# Side-chain changes in a minibinder against the E9imm peptide

The surface this binder covered on the E9imm peptide from Micromonospora was largely helical and rich in aspartate and glutamate. Among those acidic side chains lay a histidine, an asparagine and a serine, along with several leucines and aromatic rings.

Target sequence: MRRAISVPLARSEGGLPGKLTRDEAIRLVTLIMRLGYADHAELNDWLDRLERDLDYPDISELIFAVNPELTAVEVVDRAVAYRPAELPEAAPGG

Starting minibinder, 94 residues: SEAERLIREARRSYLEWKRSRDGEERDAARRRYYDYMRRAYDIIYDHLVRGDYDSAERIIERLYEVLPESATKYIGLELGQIRRQAEEVRRRLQ

Modelled complex:
Amino acid sequence: MRRAISVPLARSEGGLPGKLTRDEAIRLVTLIMRLGYADHAELNDWLDRLERDLDYPDISELIFAVNPELTAVEVVDRAVAYRPAELPEAAPGG
Amino acid sequence: SEAERLIREARRSYLEWKRSRDGEERDAARRRYYDYMRRAYDIIYDHLVRGDYDSAERIIERLYEVLPESATKYIGLELGQIRRQAEEVRRRLQ
């Protein structure tokens, strides 16, 4: 049951709590799609980070549930473009 | 059996994950789902390494019977990895 695959740990430069860049997010989604996590705890940490840094609820839906599958680039770009249901707001008349 | 219990708990957690609207509750349910799945996979792996293919196949069938179809795509991919890892171990033991 051991997953032998290792992934470099450096997600934020110098260990500071920083957002993933777009390229870093794409790399992380790519790793998830290739089952490159060591175990499900690591998968959960990566999913949590993607959701937080891309401000997208439940990124796993884009990764695992869309058919036909999105590329990692499409996943990230779709997540970044996501807007929850917007208020009909006031412009132009209300 | 223990595997049966784990699979049912995974299903419950999966449904909680997909229905939750609160981000913290949703993420916690996702983490529980993956933990139960990992533990079920450990049991399957142990059977495969021992050459008890009938027991492993029975648990796998239960996974597919109990878990919703939306979950089964990636279950199949992860099971493929587990089978390959177990086969590698058995080959070395010969």

The binder's helix 1 met the target around D58, S60 and E61. Its helix 2 ran along the target's H40, N44, D48 and E51, while its helix 4 reached the target's L35, Y37, F64 and E69.

All structures here were predicted, and the binding outcomes were computed from them rather than measured. Each variant added one mutation to the working design, meaning the best design up to that point, and was compared with it.

## D27→N

Following D27→N, the binder was predicted to bind the target more strongly. D27, on the binder's helix 2, had held a negative charge close to the target's D48 and E51. Asparagine, similar in shape but neutral, hydrogen-bonded to both, and the binder's R30 gained a salt bridge to E51. Trading repulsion for hydrogen bonds probably explained the gain, and N27 joined the working design.

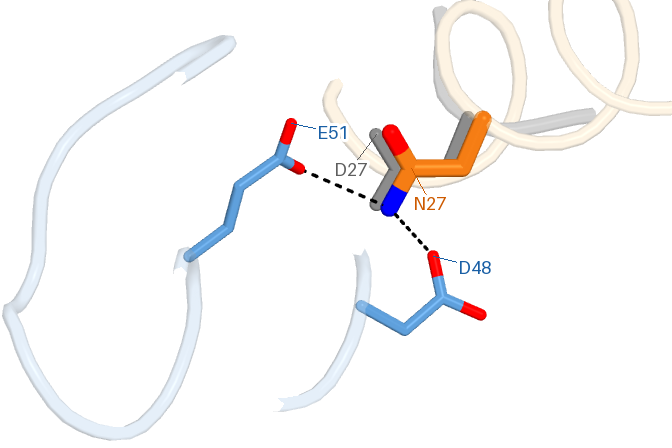
D27→N, with the old side chain in gray, the new one in orange and the target's D48 and E51 in blue. Only one of the repeated predictions is pictured each time, with dashes for its possible hydrogen bonds; the description keeps to bonds found in a majority of the models.

## R30→K

R30→K greatly weakened predicted binding. From helix 2, the arginine had hydrogen-bonded to the backbone and side chain of the target's N44, rested against L47 and formed salt bridges with D48 and E51. Lysine kept only the salt bridges, and the binder's Y74 lost contact with the target's L35. Positive charge alone was apparently not enough, so R30 stayed.

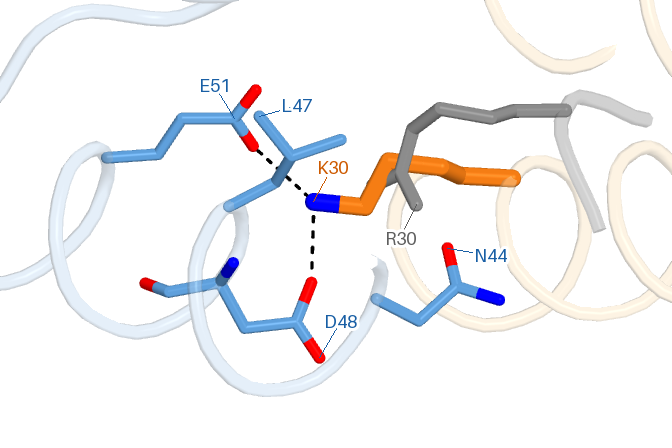
R30→K beside the target's N44, L47, D48 and E51.

## R30→M

The R30→M form of the binder was expected to grip the target far less tightly. Methionine is long and flexible but lacks arginine's charge and hydrogen-bond donors, a plausible handicap beside acidic residues. The binder could not be placed reliably on the target, leaving no new contacts to interpret.

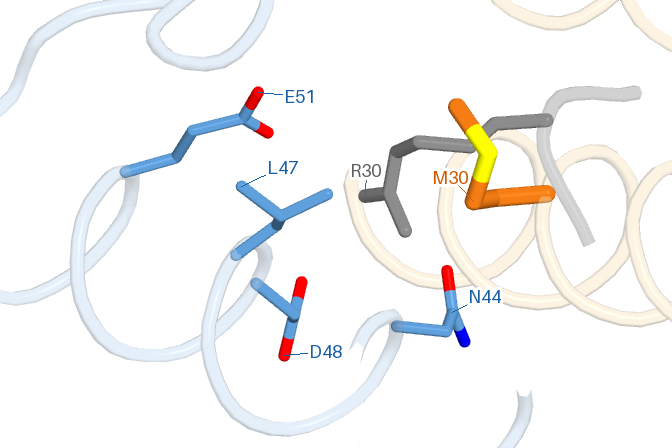
R30→M with the target's N44, L47, D48 and E51.

## Y74→Q

Modeling suggested that, upon Y74→Q, the binder gained affinity. The helix 4 tyrosine had lain against the target's L35 and F64 and hydrogen-bonded to Y37. Glutamine preserved the Y37 and F64 contacts but gave up L35, which the binder's L77 now touched. A slimmer polar side chain may have let the helix settle more comfortably. Q74 was carried forward alongside N27.

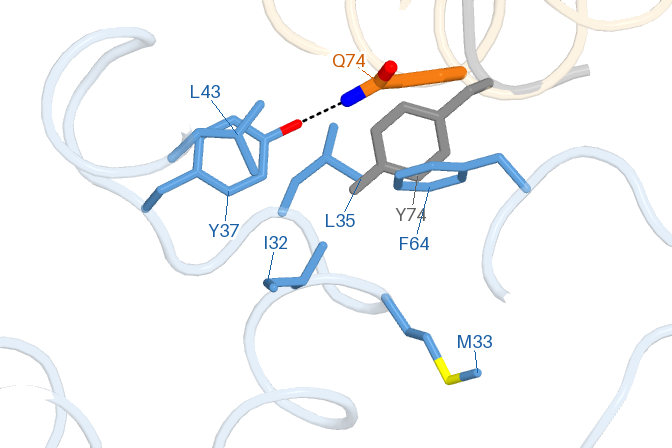
Y74→Q among target residues including L35, Y37, L43 and F64.

## R38→K

After R38→K, the binder was predicted to bind about as strongly as before. Arginine and lysine alike only grazed the target's H40 from helix 2, so there was probably little to gain or lose. The working design kept R38.

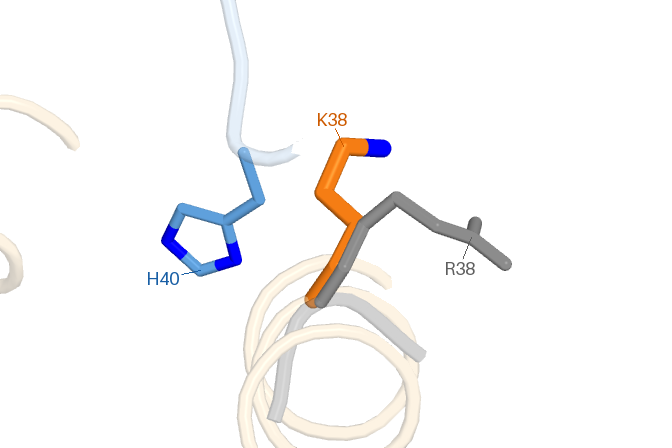
R38→K near the target's H40.

## K18→R

K18→R weakened computed binding. In the working design, this helix 1 lysine lay against the target's D58, formed a salt bridge with it and hydrogen-bonded to S60. Arginine retained just the salt bridge, and the binder's W17 also lost its packing against D58. The broader charged group seemed to fit this spot less well, and lysine remained.

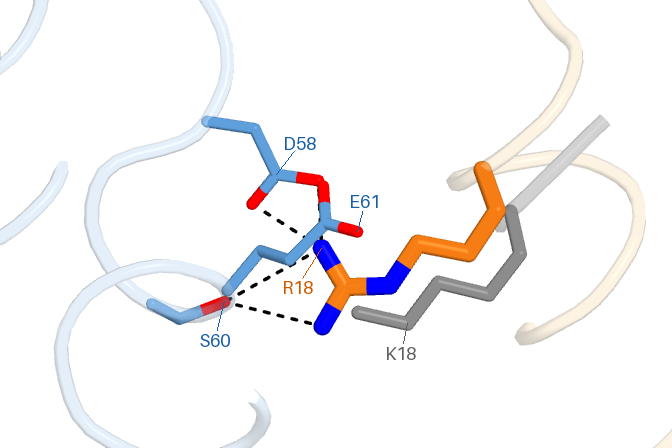
K18→R beside the target's D58, S60 and E61.

## E78→I

The E78→I variant had a much looser predicted grip on the target. The helix 4 glutamate had nestled against the target's L35 and H40 while hydrogen-bonding to Y37 and H40. Isoleucine touched only L35. The binder's Q74 also lost its bond to Y37, and L77 its contact with L35, suggesting that the glutamate helped position its neighbors.

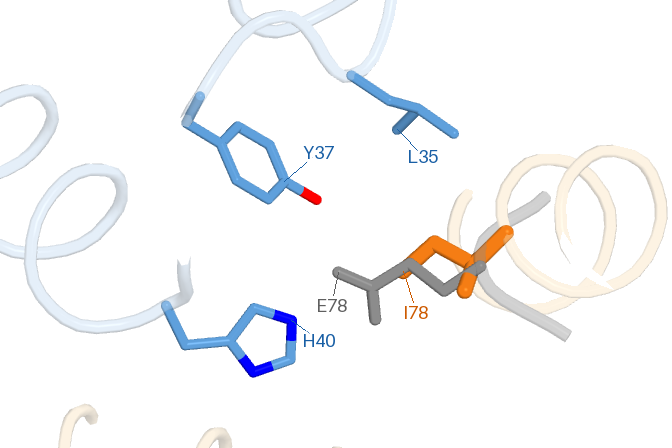
E78→I with the target's L35, Y37 and H40.

## E78→L

Modeling indicated that E78→L cost the binder a great deal of affinity. Leucine likewise kept only the contact with the target's L35, and the same contacts from the binder's Q74 and L77 disappeared. Because differently branched hydrocarbons fared alike, the missing hydrogen bonds to the target's Y37 and H40 were a likelier cause than shape. E78 was retained.

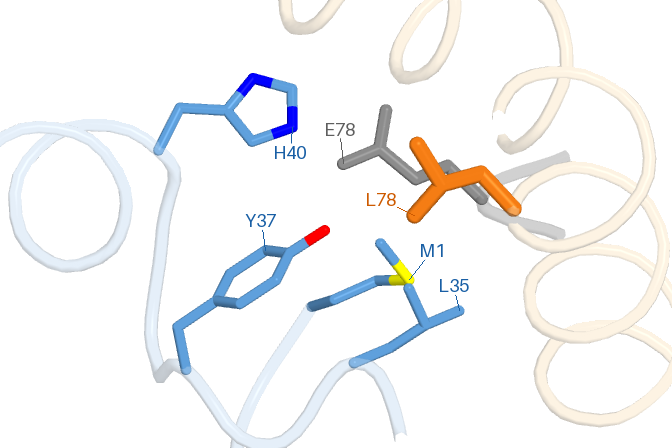
E78→L with target residues including L35, Y37 and H40.

## L77→F

Following L77→F, the binder was expected to bind more weakly. Both side chains reached from helix 4 to the target's L35, but with phenylalanine the binder's K73 no longer rested against the target's E69. The ring may have matched the available space less well than leucine did.

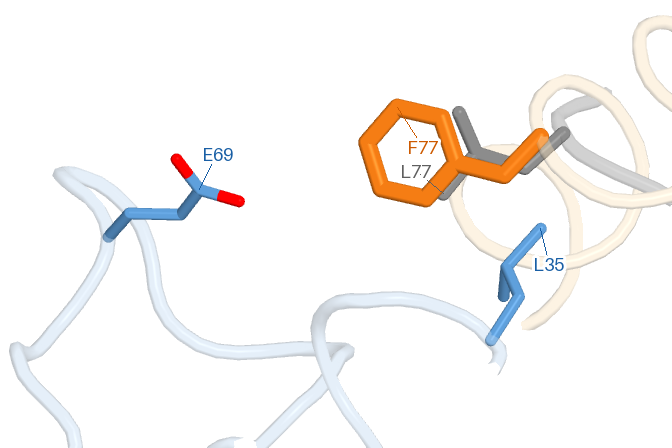
L77→F with the target's L35 and E69.

## M37→T

M37→T left predicted binding essentially unchanged. The helix 2 methionine had only brushed the target's H40, whereas threonine hydrogen-bonded to it. The binder's Y34 also gained contact with the target's N44 and a hydrogen bond to S60. The contacts did not explain why these additions brought no clear benefit, and M37 stayed.

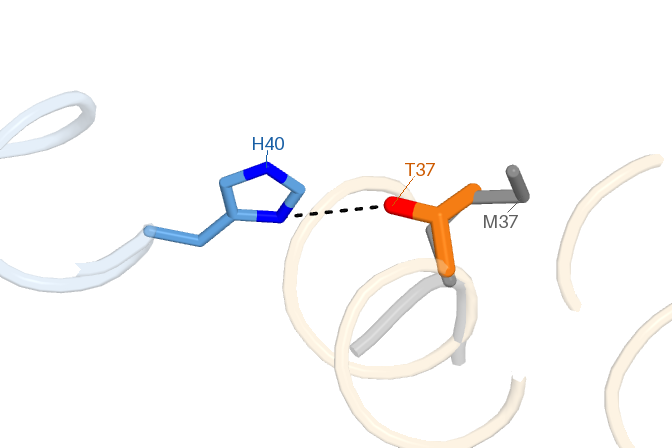
M37→T next to the target's H40.

## R31→Y

The R31→Y form gripped the target about as tightly in the model. On helix 2, arginine had leaned on the target's N44 and formed salt bridges with D45 and D48. Tyrosine lay against N44 and D48 and hydrogen-bonded to D48, perhaps making up for the lost charge pairing. The mutation was not adopted.

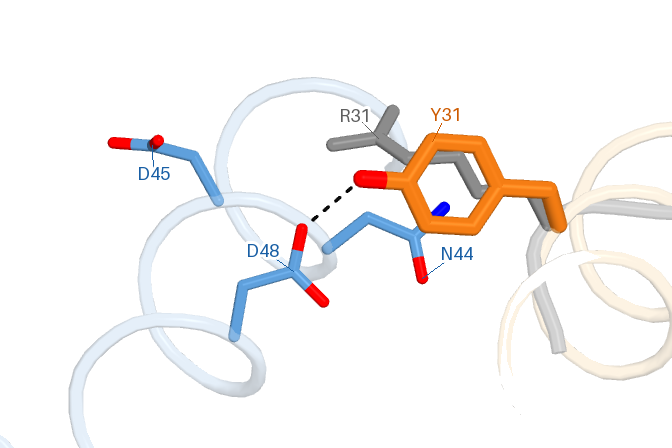
R31→Y beside the target's N44, D45 and D48.

## R30→H

Modeling suggested that, upon R30→H, the binder lost much of its affinity. No dependable bound arrangement emerged. Histidine is shorter than arginine and mostly uncharged at neutral pH, so it probably could not link the target's N44 with the acidic D48 and E51 as arginine had.

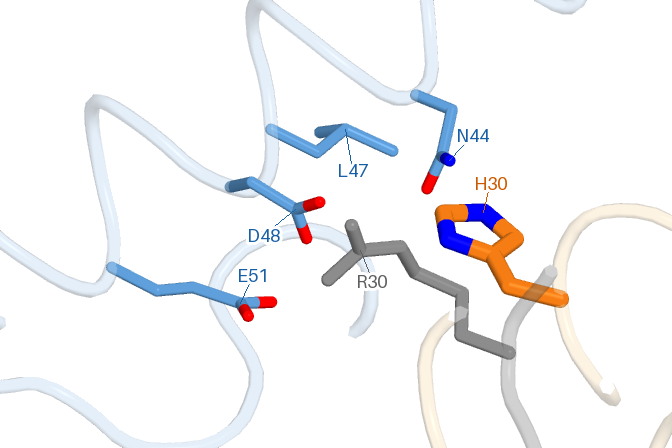
R30→H with the target's N44, L47, D48 and E51.

## K73→R

With K73→R, the binder was predicted to bind about as well as the working design. The helix 4 lysine had touched the target's F64 and E69 and formed a salt bridge with E69. Arginine still touched both, but exchanged the salt bridge for hydrogen bonds to the target's N67 and the backbone of I63, F64 and V66. The trade appeared roughly even, and K73 remained.

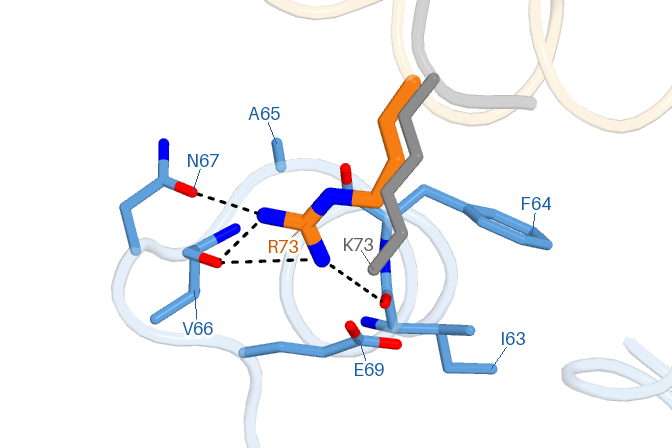
K73→R among the target's I63, F64, A65, V66, N67 and E69.

## L77→T

L77→T sharply weakened modeled binding. Threonine still met the target's L35, and the binder's W17 even gained a hydrogen bond to the target's D58, so the contacts alone did not account for the drop. Possibly a small, polar side chain covered L35 less effectively than leucine.

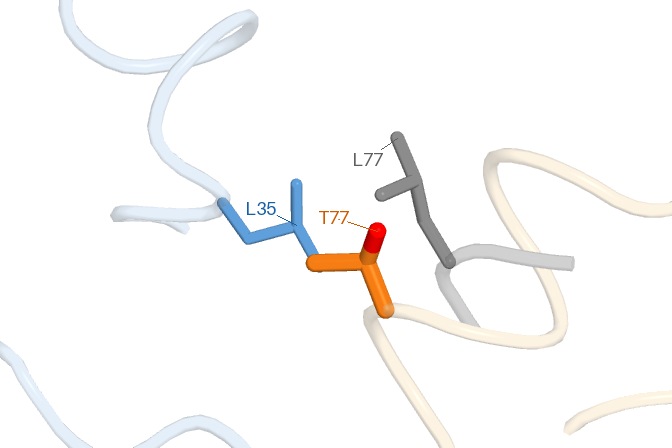
L77→T next to the target's L35.

## K18→Y

The K18→Y form was predicted to hold the target far less tightly. Tyrosine settled against the target's E61, giving up lysine's salt bridge to D58 and hydrogen bond to S60. The binder's R26 paired with D58 instead, but lost its packing and backbone hydrogen bond with the target's P57. That rearrangement seemed a poor substitute for the lysine.

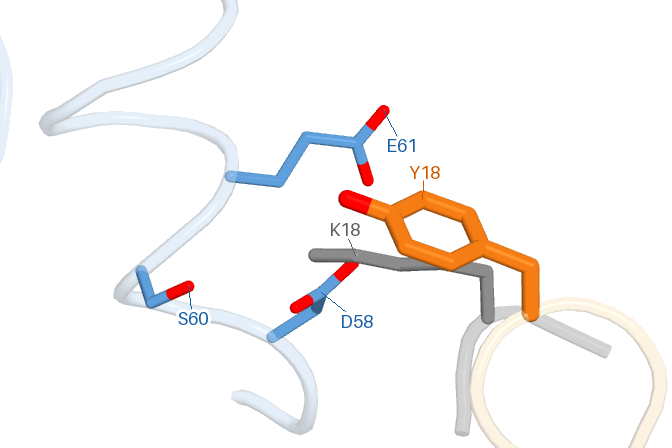
K18→Y beside the target's D58, S60 and E61.

## K18→F

Modeling pointed to a large loss of affinity upon K18→F. Phenylalanine touched the target's D58 and E61 but could supply neither of lysine's polar interactions. The binder's R26 again paired with D58 and lost its hydrogen bond to the target's P57 backbone, while the binder's W17 lost contact with D58. Both aromatics cost more than arginine had, suggesting that positive charge mattered here as well as fit.

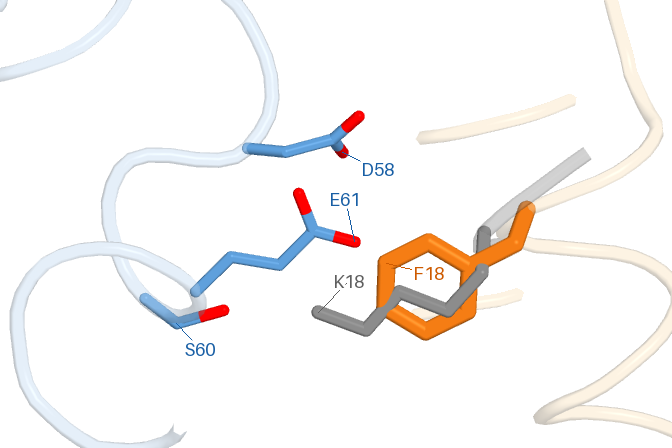
K18→F with the target's D58, S60 and E61.

## L77→I

Following L77→I, the binder was predicted to bind more weakly. Isoleucine maintained the contact with the target's L35, and the binder's K18 gained one with the target's E61, so no lost contact explained the result. Since these side chains differ only in branching, leucine's particular shape probably mattered. L77 stayed.

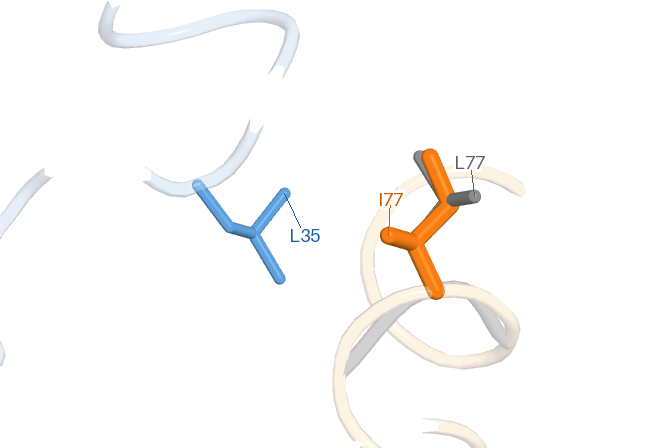
L77→I next to the target's L35.

## The design with D27→N and Y74→Q

The best design overall carried D27→N and Y74→Q. It was predicted to bind far more strongly than the starting design, and its interface was modeled with confidence.

Final sequence: SEAERLIREARRSYLEWKRSRDGEERNAARRRYYDYMRRAYDIIYDHLVRGDYDSAERIIERLYEVLPESATKQIGLELGQIRRQAEEVRRRLQ

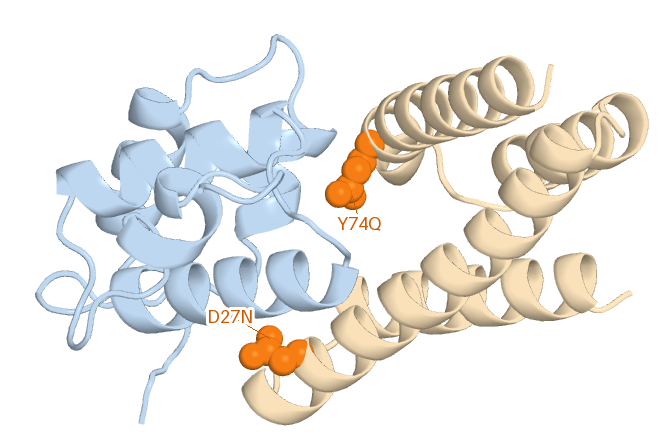
The whole final complex, with the target in pale blue, the binder in pale orange and the side chains from D27→N and Y74→Q as orange spheres.

## What this target wants from a binder

Across the target's acidic surface, the predictions favored specific positive side chains. Binder position 30 needed arginine, which engaged the target's N44, L47, D48 and E51; lysine, methionine and histidine all fell far short. Binder position 18 preferred lysine for the target's D58 and S60, with arginine worse and aromatics much worse. At binder position 27, near the target's D48 and E51, a neutral amide did better than an acid.

Around the target's L35, Y37 and H40, the predictions favored hydrogen bonding combined with well-fitted hydrophobic contact. On the binder, that meant glutamate at 78, glutamine over tyrosine at 74, and leucine at 77 over phenylalanine, isoleucine and especially threonine. Binder positions 31, 37, 38 and 73 each tolerated the one substitution tried. The binder's W17, R26, Y34, Y41 and Q81 also lined the final interface, but were never varied.

The changes to avoid, by these predictions, were placing an acid against the target's D48 and E51, replacing the binder's K18, R30 or E78 with a hydrophobic side chain, and treating lysine and arginine as interchangeable at positions 18 and 30.